# Reading mutations in a minibinder against SoxX

The target is regulatory protein SoxX, from Paracoccaceae.

Target sequence: MADPAGGLRLLMIEQSGCSYCVAFNRDIAPIYEKTELGAAAPLFHADLREDMPDGVSLASKPFVTPTFILIGPDGQELSRLTGFPGEDFFWPFVEDMITQAQESLDQSALN

Starting binder sequence: MKRLYRVTLEHGGKEYEVEYDDDILEMMADMMNIDPDDVELIEEKFREHPEDVLQMMRIYGRR

Co-folded model of the target and the binder:
């Protein structure tokens, strides 16, 4: 029986007036949602100036937008990418974050 | 020709010397919503968030 890929989410912290956030949401987010990465860690959003979504626990308050935070099945932060470093760096960095988290979850399941 | 900036960050009891250019300065200022001419304030924020800044510089800068 296949394990669900389950429980990872990618949180994007954003704010109004954030030009990098606008560019990401226009150019990357629609593509991300169609990828295997997006299936493994669906994208969701919070505003820097608002409360975090219920059940989400961050290691520290972000100071820049956008900030991308990988959230585990229990709602805790696993890793983060602070800022948007451009498309060429975003994809491999986030792929590494998600792959490492999946390997950790798979290792725990084997125990 | 791009100007280079240098800031010393402290994390985990160690000092890290971080070099960055005008492009990174403007990018960081934009993401912080701070005037890029206010380099003093920007670097003050860098010192307040050393772990995050070290990550960003590894990605954007050449370490």
């Amino acid at each position: 029986m296949a394990d669900p890929a389950g429980g990872l989410r990618l949180l994007m912290i954003e704010q109004s007036g954030c030009s990098y956030c606008v560019a990401f949401n226009r150019d990357i987010a629609p593509i991300y949602e169609k990828t295997e990465l997006g299936a493994a860690a669906p994208l969701f959003h919070a505003d820097l100036r608002e409360d975090m979504p219920d059940g989400v626990s961050l290691a520290s308050k972000p100071f820049v937008t956008p900030t991308f935070i990988l959230i585990g099945p229990d709602g805790q932060e696993l890793s983060r990418l602070t800022g948007f470093p451009g498309e060429d760096f975003f994809w491999p960095f986030v792929e590494d974050m998600i792959t490492q988290a999946q390997e950790s979850l798979d290792q725990s399941a084997l125990n | 020709m791009k100007r280079l900036y240098r800031v010393t960050l402290e994390h985990g009891g160690k000092e890290y010397e971080v070099e960055y250019d005008d492009d990174i300065l403007e990018m960081m200022a934009d993401m912080m919503n701070i005037d890029p001419d206010d380099v003093e304030l920007i670097e003050e924020k860098f010192r307040e968030h050393p772990e995050d800044v070290l990550q960003m510089m590894r990605i954007y800068g050449r370490r």

All structures and binding effects here are model predictions, not experimental measurements.

## The third helix and the far end of the first

Is the candidate with p.Asn33His, p.Glu51Ala, p.Ile59Leu and p.Tyr60Phe predicted to bind less well than the starting design?

Prediction: No, it binds better and becomes the best design so far. Loop residue Asn33 only grazes target Arg49, whereas histidine hydrogen-bonds to target Gln15. In the third helix, Leu59 keeps target Pro85 and Phe93 but gives up Phe89, Phe60 adds target Phe84 to its Pro85 contact, and position 51 stays off the interface. The new hydrogen bond and aromatic contact may both help.

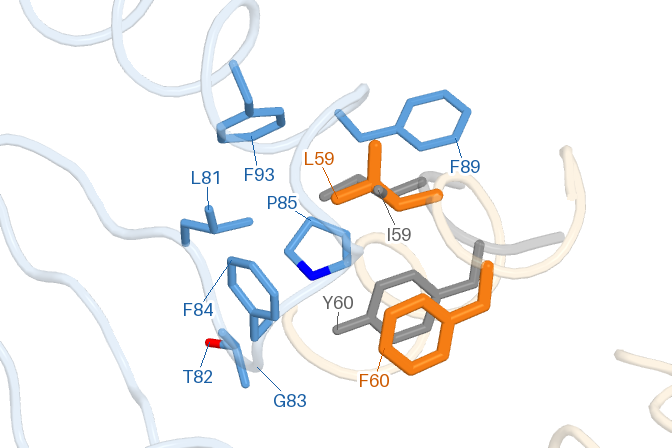
Binder mutations p.Ile59Leu and p.Tyr60Phe, with old side chains gray, new ones orange, and target residues including Phe84, Pro85 and Phe93 blue. These views use one predicted model apiece and draw its polar contacts as dashes; only those that persist from model to model count as bonds in the text.

Do p.Met31Leu and p.Arg62Leu loosen the predicted hold on the target?

Prediction: Yes, the hold is reduced. In the first helix, Leu31 keeps methionine's contacts with target Tyr20, Val64 and Gly83 and its backbone hydrogen bond to Thr65. Leu62, in the third helix, loses a faint touch on target Phe89. Binder residues 30, 55 and 60 each shed a contact, so the branched leucine at 31 may seat the binder differently.

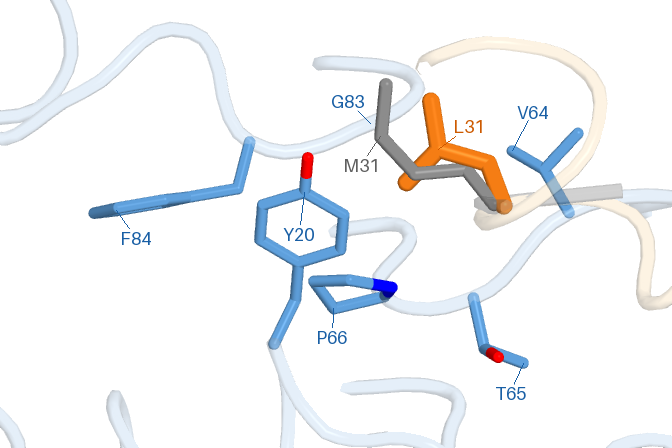
Mutation p.Met31Leu beside target Tyr20, Val64, Thr65 and Gly83.

Consider p.Met32Arg, p.His33Lys and p.Gln55Met. Do they raise, lower or preserve predicted binding?

Prediction: They lower it greatly, leaving no reliable model of the complex. Binder Met32 normally lies against target Phe63 and Val64, a nonpolar spot that probably suits arginine poorly. The candidate also replaces His33, which bonds to target Gln15, and Gln55, which bonds to the backbone of target Arg80 and Thr82.

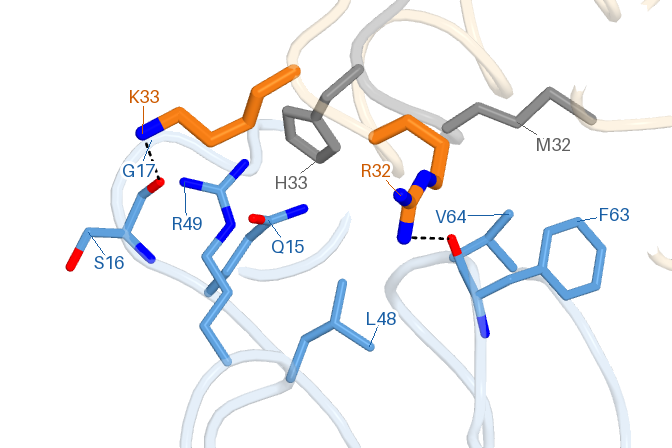
Mutations p.His33Lys and p.Met32Arg near target Gln15, Phe63 and Val64.

Is predicted binding worse or better with p.His49Met, p.Asp52Thr and p.Met56Ser?

Prediction: Much worse, and the binder's placement becomes uncertain. Loop residue His49 and third-helix Asp52 ordinarily flank target Phe63, while Asp52 hydrogen-bonds to target Thr82 and Met56 rests against it. Threonine and serine may leave this patch underfilled.

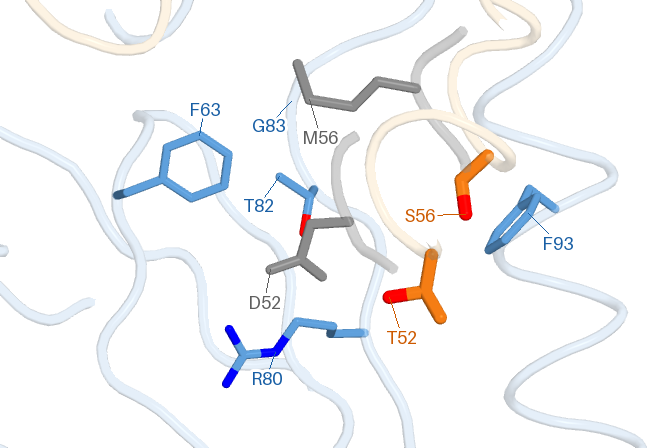
Mutations p.Met56Ser and p.Asp52Thr, overlaid on the earlier design's pose, near target Phe63 and Thr82.

## The edges by target Tyr20 and Pro85

Is the candidate with p.Asp30Asn and p.Phe60Trp expected to bind less or more avidly than the best design so far?

Prediction: Less avidly. First-helix Asp30 sits against target Tyr20, which asparagine only brushes. Trp60 reaches the same target Phe84 and Pro85 as phenylalanine, so its larger ring finds no new partner, and binder Val53 slips off target Phe63.

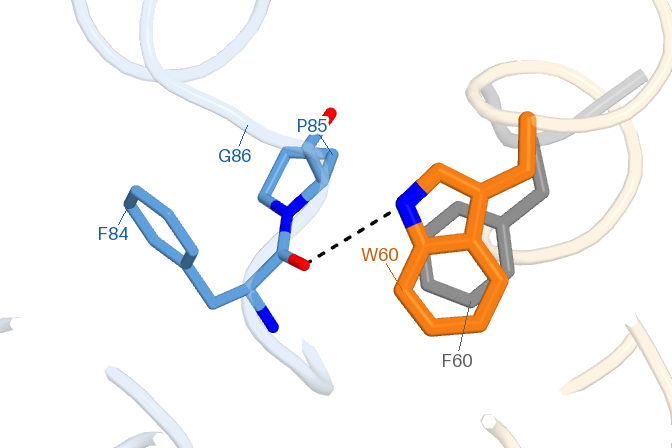
Mutation p.Phe60Trp beside target Phe84 and Pro85.

Would p.Asp30Tyr with p.His49Thr bind less well in the model than the best design so far?

Prediction: Yes, far less well, with no dependable docking. Asp30 and His49 each lean on a target ring, Tyr20 and Phe63 respectively. Tyrosine may be too bulky for the first site, or threonine badly shaped for the second.

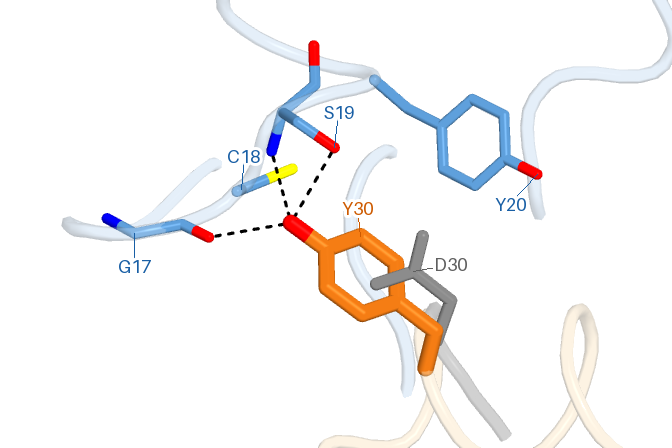
Mutation p.Asp30Tyr near target Ser19 and Tyr20.

Do p.Asp30Glu, p.Gln55Arg, p.Phe60Tyr and p.Arg62Asn weaken the modelled grip?

Prediction: Yes, the grip weakens, despite new hydrogen bonds from Glu30 to target Ser19 and from Tyr60 to the backbone of target Phe84. Arg55 keeps glutamine's bond to the target Arg80 backbone but loses the Thr82 bond and the Leu81 contact, which may outweigh those gains. Asn62 no longer grazes target Phe89.

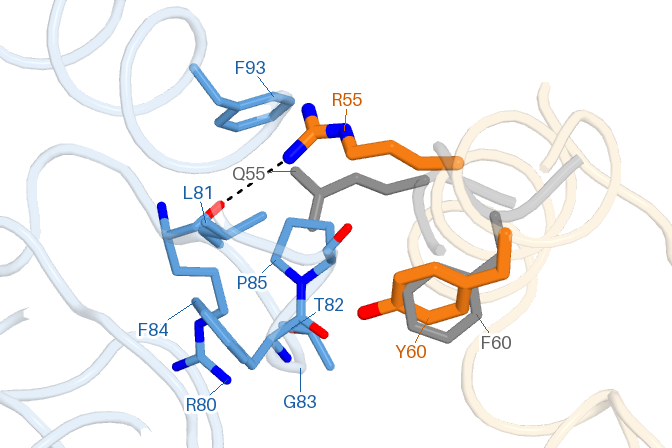
Mutations p.Phe60Tyr and p.Gln55Arg along target Arg80, Thr82 and Phe84.

Consider p.Gln55Glu, p.Met56Phe and p.Phe60Tyr, all in the third helix. Does predicted binding rise, fall or hold steady?

Prediction: It falls. Glu55 still meets target Phe93 but loses both backbone hydrogen bonds, plausibly because a carboxylate, unlike glutamine's amide, cannot donate to a carbonyl. Phe56 makes only glancing contact with target Thr82, and Tyr60 leaves target Phe84 and Pro85.

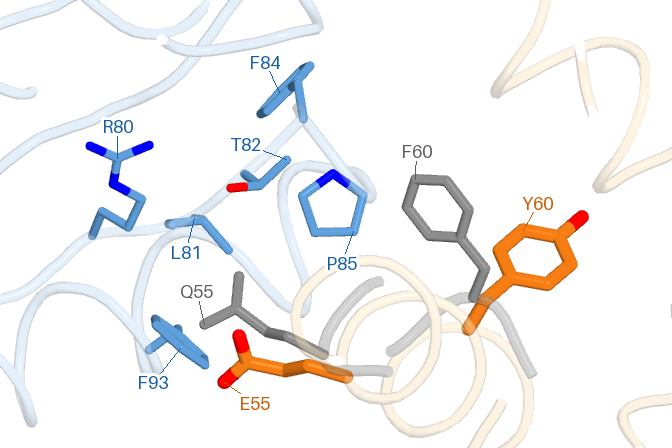
Mutations p.Gln55Glu and p.Phe60Tyr near target Arg80, Thr82 and Pro85.

## Around target Phe63 and Phe89

Do p.Leu4Arg, p.His49Asn and p.Arg62Ala make predicted binding worse or better?

Prediction: Better, and all three pass into the best design so far. Position 4, in the first strand, stays away from the target. Asn49 meets target Phe63 as histidine does, and Ala62 skims target Phe89 as arginine does. These contacts do not explain the gain.

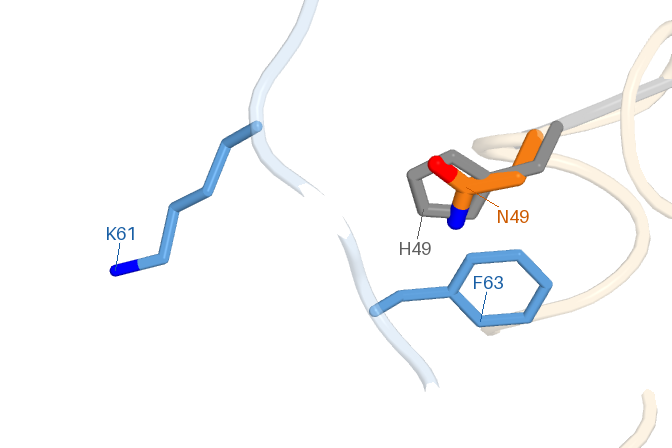
Mutation p.His49Asn beside target Lys61 and Phe63.

With p.Asp52Glu, p.Met56Asp, p.Phe60Trp and p.Arg63Pro, is the candidate expected to bind less or more avidly?

Prediction: Far less avidly, and no trustworthy complex emerges. In the best design so far, Asp52 forms a salt bridge with target Arg80, Met56 contacts target Val64 and Thr82, Phe60 covers target Phe84 and Pro85, and terminal Arg63 rests on target Phe89. Burying an aspartate in methionine's place is one likely cost.

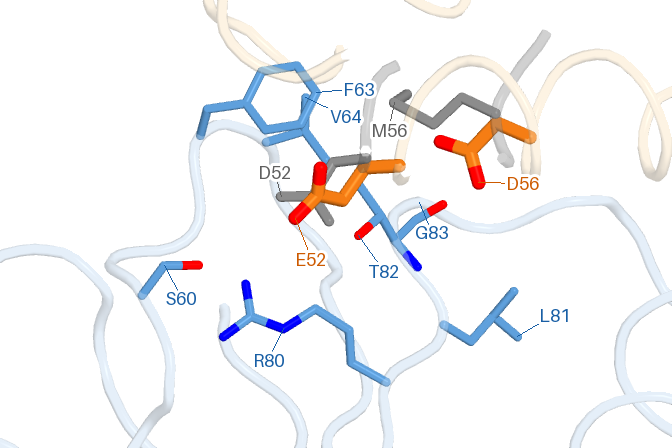
Mutations p.Asp52Glu and p.Met56Asp near target Phe63, Val64, Arg80 and Thr82.

Would p.Val53Trp, p.Phe60Tyr and p.Arg63Ile be predicted to bind less well than the best design so far?

Prediction: Yes, far less well. Third-helix Trp53 loses valine's contact with target Phe63, Tyr60 keeps target Pro85 but not Phe84, and Ile63 leaves target Phe89. Binder Met56 also lets go of target Val64. Tryptophan may be too large for its position.

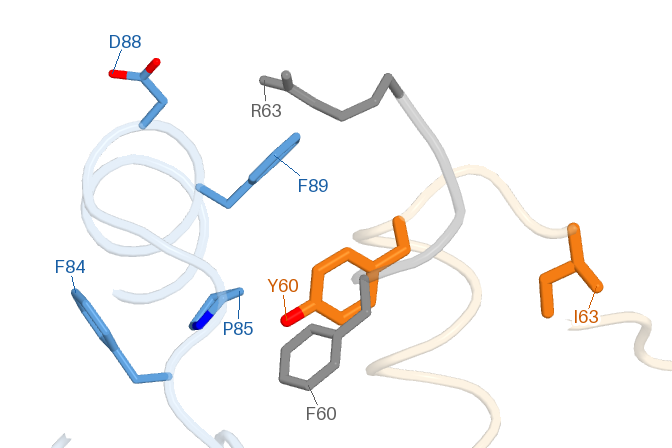
Mutations p.Phe60Tyr and p.Arg63Ile near target Phe84, Pro85 and Phe89.

Do p.Lys45Met, p.Met56Phe and p.Leu59Lys reduce the binder's computed hold?

Prediction: Yes, sharply. Second-helix Met45 meets target Phe63 more fully than lysine does, but Phe56 abandons target Val64 and Thr82 for Pro85. Lys59 trades target Pro85 for Phe89 while staying by Phe93, bringing a charge among rings that probably prefer leucine.

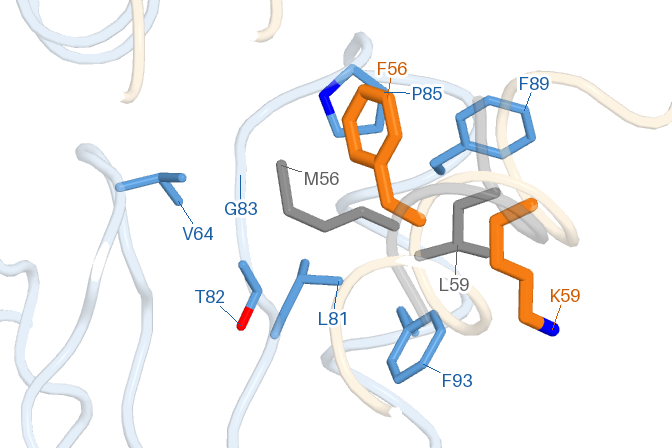
Mutations p.Leu59Lys and p.Met56Phe near target Thr82, Pro85, Phe89 and Phe93.

Consider p.Asn49Tyr and p.Asp52Val. Do they raise, lower or preserve modelled binding?

Prediction: They lower it substantially. Both positions still touch target Phe63, but valine cannot reproduce aspartate's salt bridge to target Arg80 or hydrogen bond to Thr82. Binder Met31 and Met32 also lose target Val64. Nonpolar contact seems a poor substitute for those polar links.

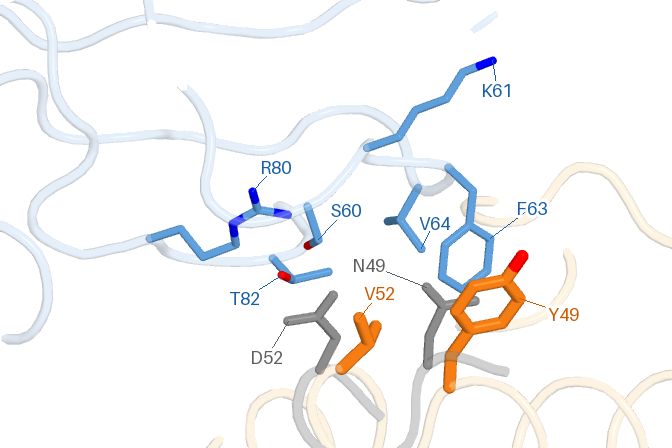
Mutations p.Asp52Val and p.Asn49Tyr near target Phe63, Arg80 and Thr82.

Is binding expected to be worse or better with p.Phe46Leu and p.Val53Ala?

Prediction: Much better, making this the best design so far. Neither residue at second-helix position 46 contacts the target, and Ala53 gives up valine's contact with target Phe63. Binder Met31, however, gains target Phe84. Smaller side chains may let the helices settle more favorably, though the contacts alone hardly explain so large a gain.

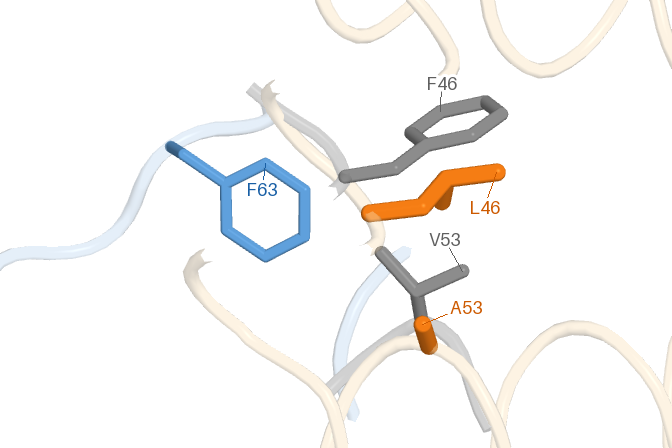
Mutations p.Val53Ala and p.Phe46Leu with target Phe63.

## The central strand and its surroundings

Does the candidate with p.Gln55Met, p.Leu59Val, p.Phe60Tyr and p.Arg63Gly bind less or more avidly in the model?

Prediction: Much less avidly. Met55 stays against the target strand but forfeits glutamine's hydrogen bonds, and Tyr60's new bonds to the backbone of target Thr82 and Phe84 apparently fail to compensate. Val59 keeps leucine's partners, while Gly63 and neighboring Ala62 both lose target Phe89.

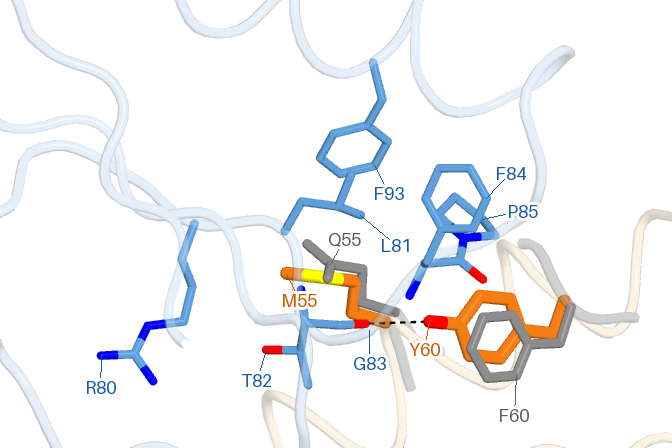
Mutations p.Gln55Met and p.Phe60Tyr along target Leu81, Thr82 and Phe84.

Would p.His11Asp, p.Lys14Glu and p.Asp30Glu be predicted to bind less well than the best design so far?

Prediction: No, about as well, and the mutations are not kept. Positions 11 and 14 lie in binder strands clear of the target. Glu30 keeps target Tyr20 and adds a hydrogen bond to Ser19, perhaps worth little at an edge where water competes.

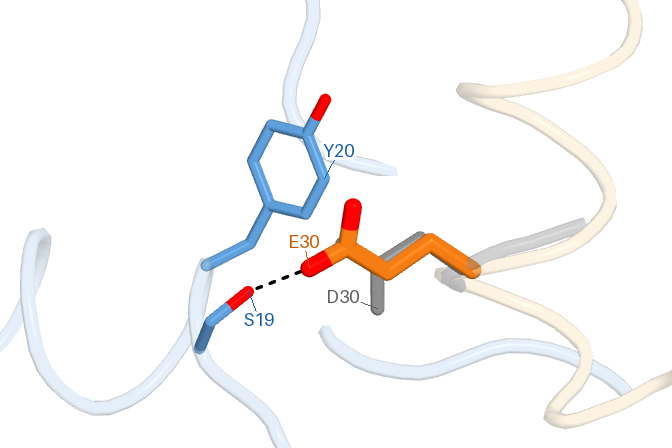
Mutation p.Asp30Glu beside target Ser19 and Tyr20.

Do p.His33Leu, p.Lys45Leu, p.Asp52Asn and p.Gln55Met loosen the predicted hold?

Prediction: Yes, it is looser. Leu33 loses histidine's hydrogen bonds to target Gln15 and the Gly17 backbone, and Leu45 only brushes target Phe63. Asn52 bonds to target Ser60 instead of Thr82, while Met55 loses both backbone bonds. The depleted polar network is a plausible cause.

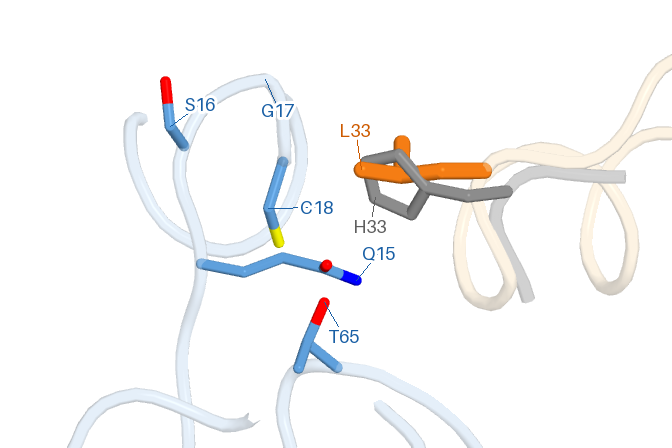
Mutation p.His33Leu beside target Gln15, Gly17 and Cys18.

Consider p.Lys45Phe, p.Asn49Arg, p.Ala62Ser and p.Arg63Gly. Does computed binding go up, go down or stay level?

Prediction: It goes far down. Phe45 and Arg49 of the binder still touch target Phe63, but Ser62 and Gly63 both come away from target Phe89. Uncovering that ring may matter, as may the added bulk around target Phe63.

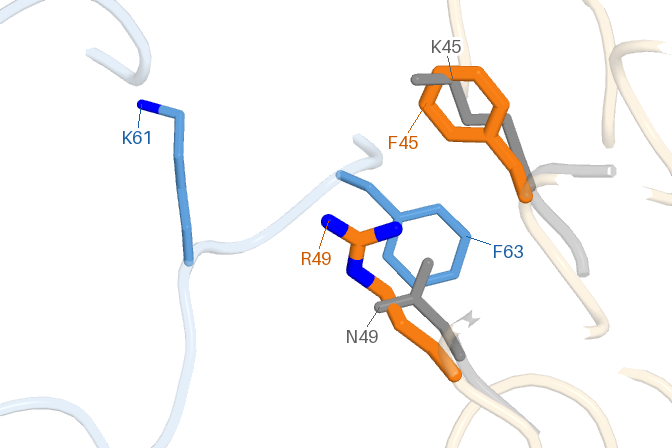
Mutations p.Asn49Arg and p.Lys45Phe near target Lys61 and Phe63.

Is predicted binding worse or better with p.Gln55Arg and p.Met56Arg?

Prediction: Far worse, with no credible bound arrangement. Gln55 and Met56 normally meet the target strand around Thr82. Two long, positive side chains may crowd it and be repelled by target Arg80.

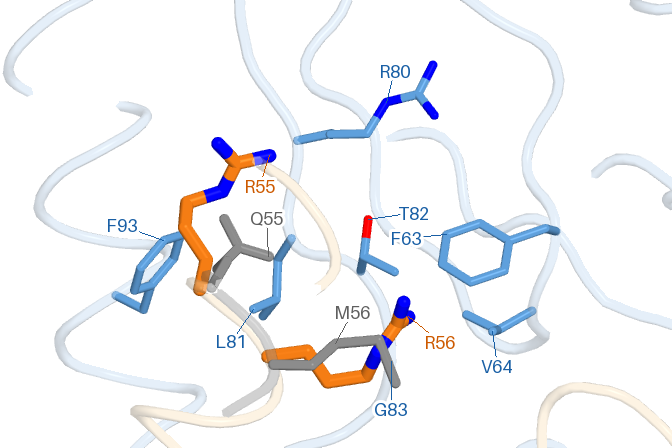
Mutations p.Gln55Arg and p.Met56Arg, overlaid on the earlier design's pose, near target Arg80 and Thr82.

## What SoxX wants from a binder

The best design overall carries p.Leu4Arg, p.Asn33His, p.Phe46Leu, p.His49Asn, p.Glu51Ala, p.Val53Ala, p.Ile59Leu, p.Tyr60Phe and p.Arg62Ala. Its interface is modelled with confidence, and it is predicted to bind far better than the start.

Final binder sequence: MKRRYRVTLEHGGKEYEVEYDDDILEMMADMMHIDPDDVELIEEKLRENPADALQMMRLFGAR

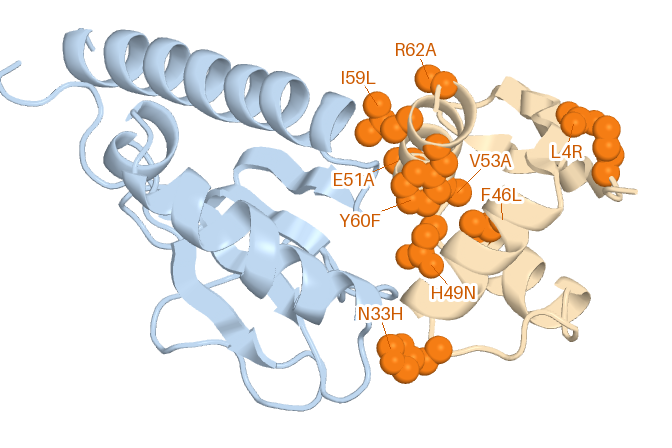
The final complex, with the target pale blue, the binder pale orange and side chains that differ from the start as orange spheres.

Because every candidate combines mutations, preferences at single positions are inferences. The predictions favor well-placed polar side chains in the binder: Gln55 for the backbone of target Arg80 and Thr82, Asp52 for target Thr82, and His33 for target Gln15 and Gly17. An acidic residue at 30 suits the edge by target Tyr20.

Around these, they favor flexible methionines at 31, 32 and 56 against target Tyr20, Phe63 and Thr82 respectively, with Met31 also pairing its backbone with target Thr65. Leu59 and Phe60 cover target Phe84, Pro85 and Phe93, Ala62 and Arg63 cover target Phe89, and Lys45 and Asn49 border target Phe63. Behind the interface, the smaller pair Leu46 and Ala53 is preferred.

The predictions disfavor charge at binder positions 32, 56 and 59, large rings at 49, 53 and 56, and replacing Asp52 or Gln55, even when new hydrogen bonds appear elsewhere.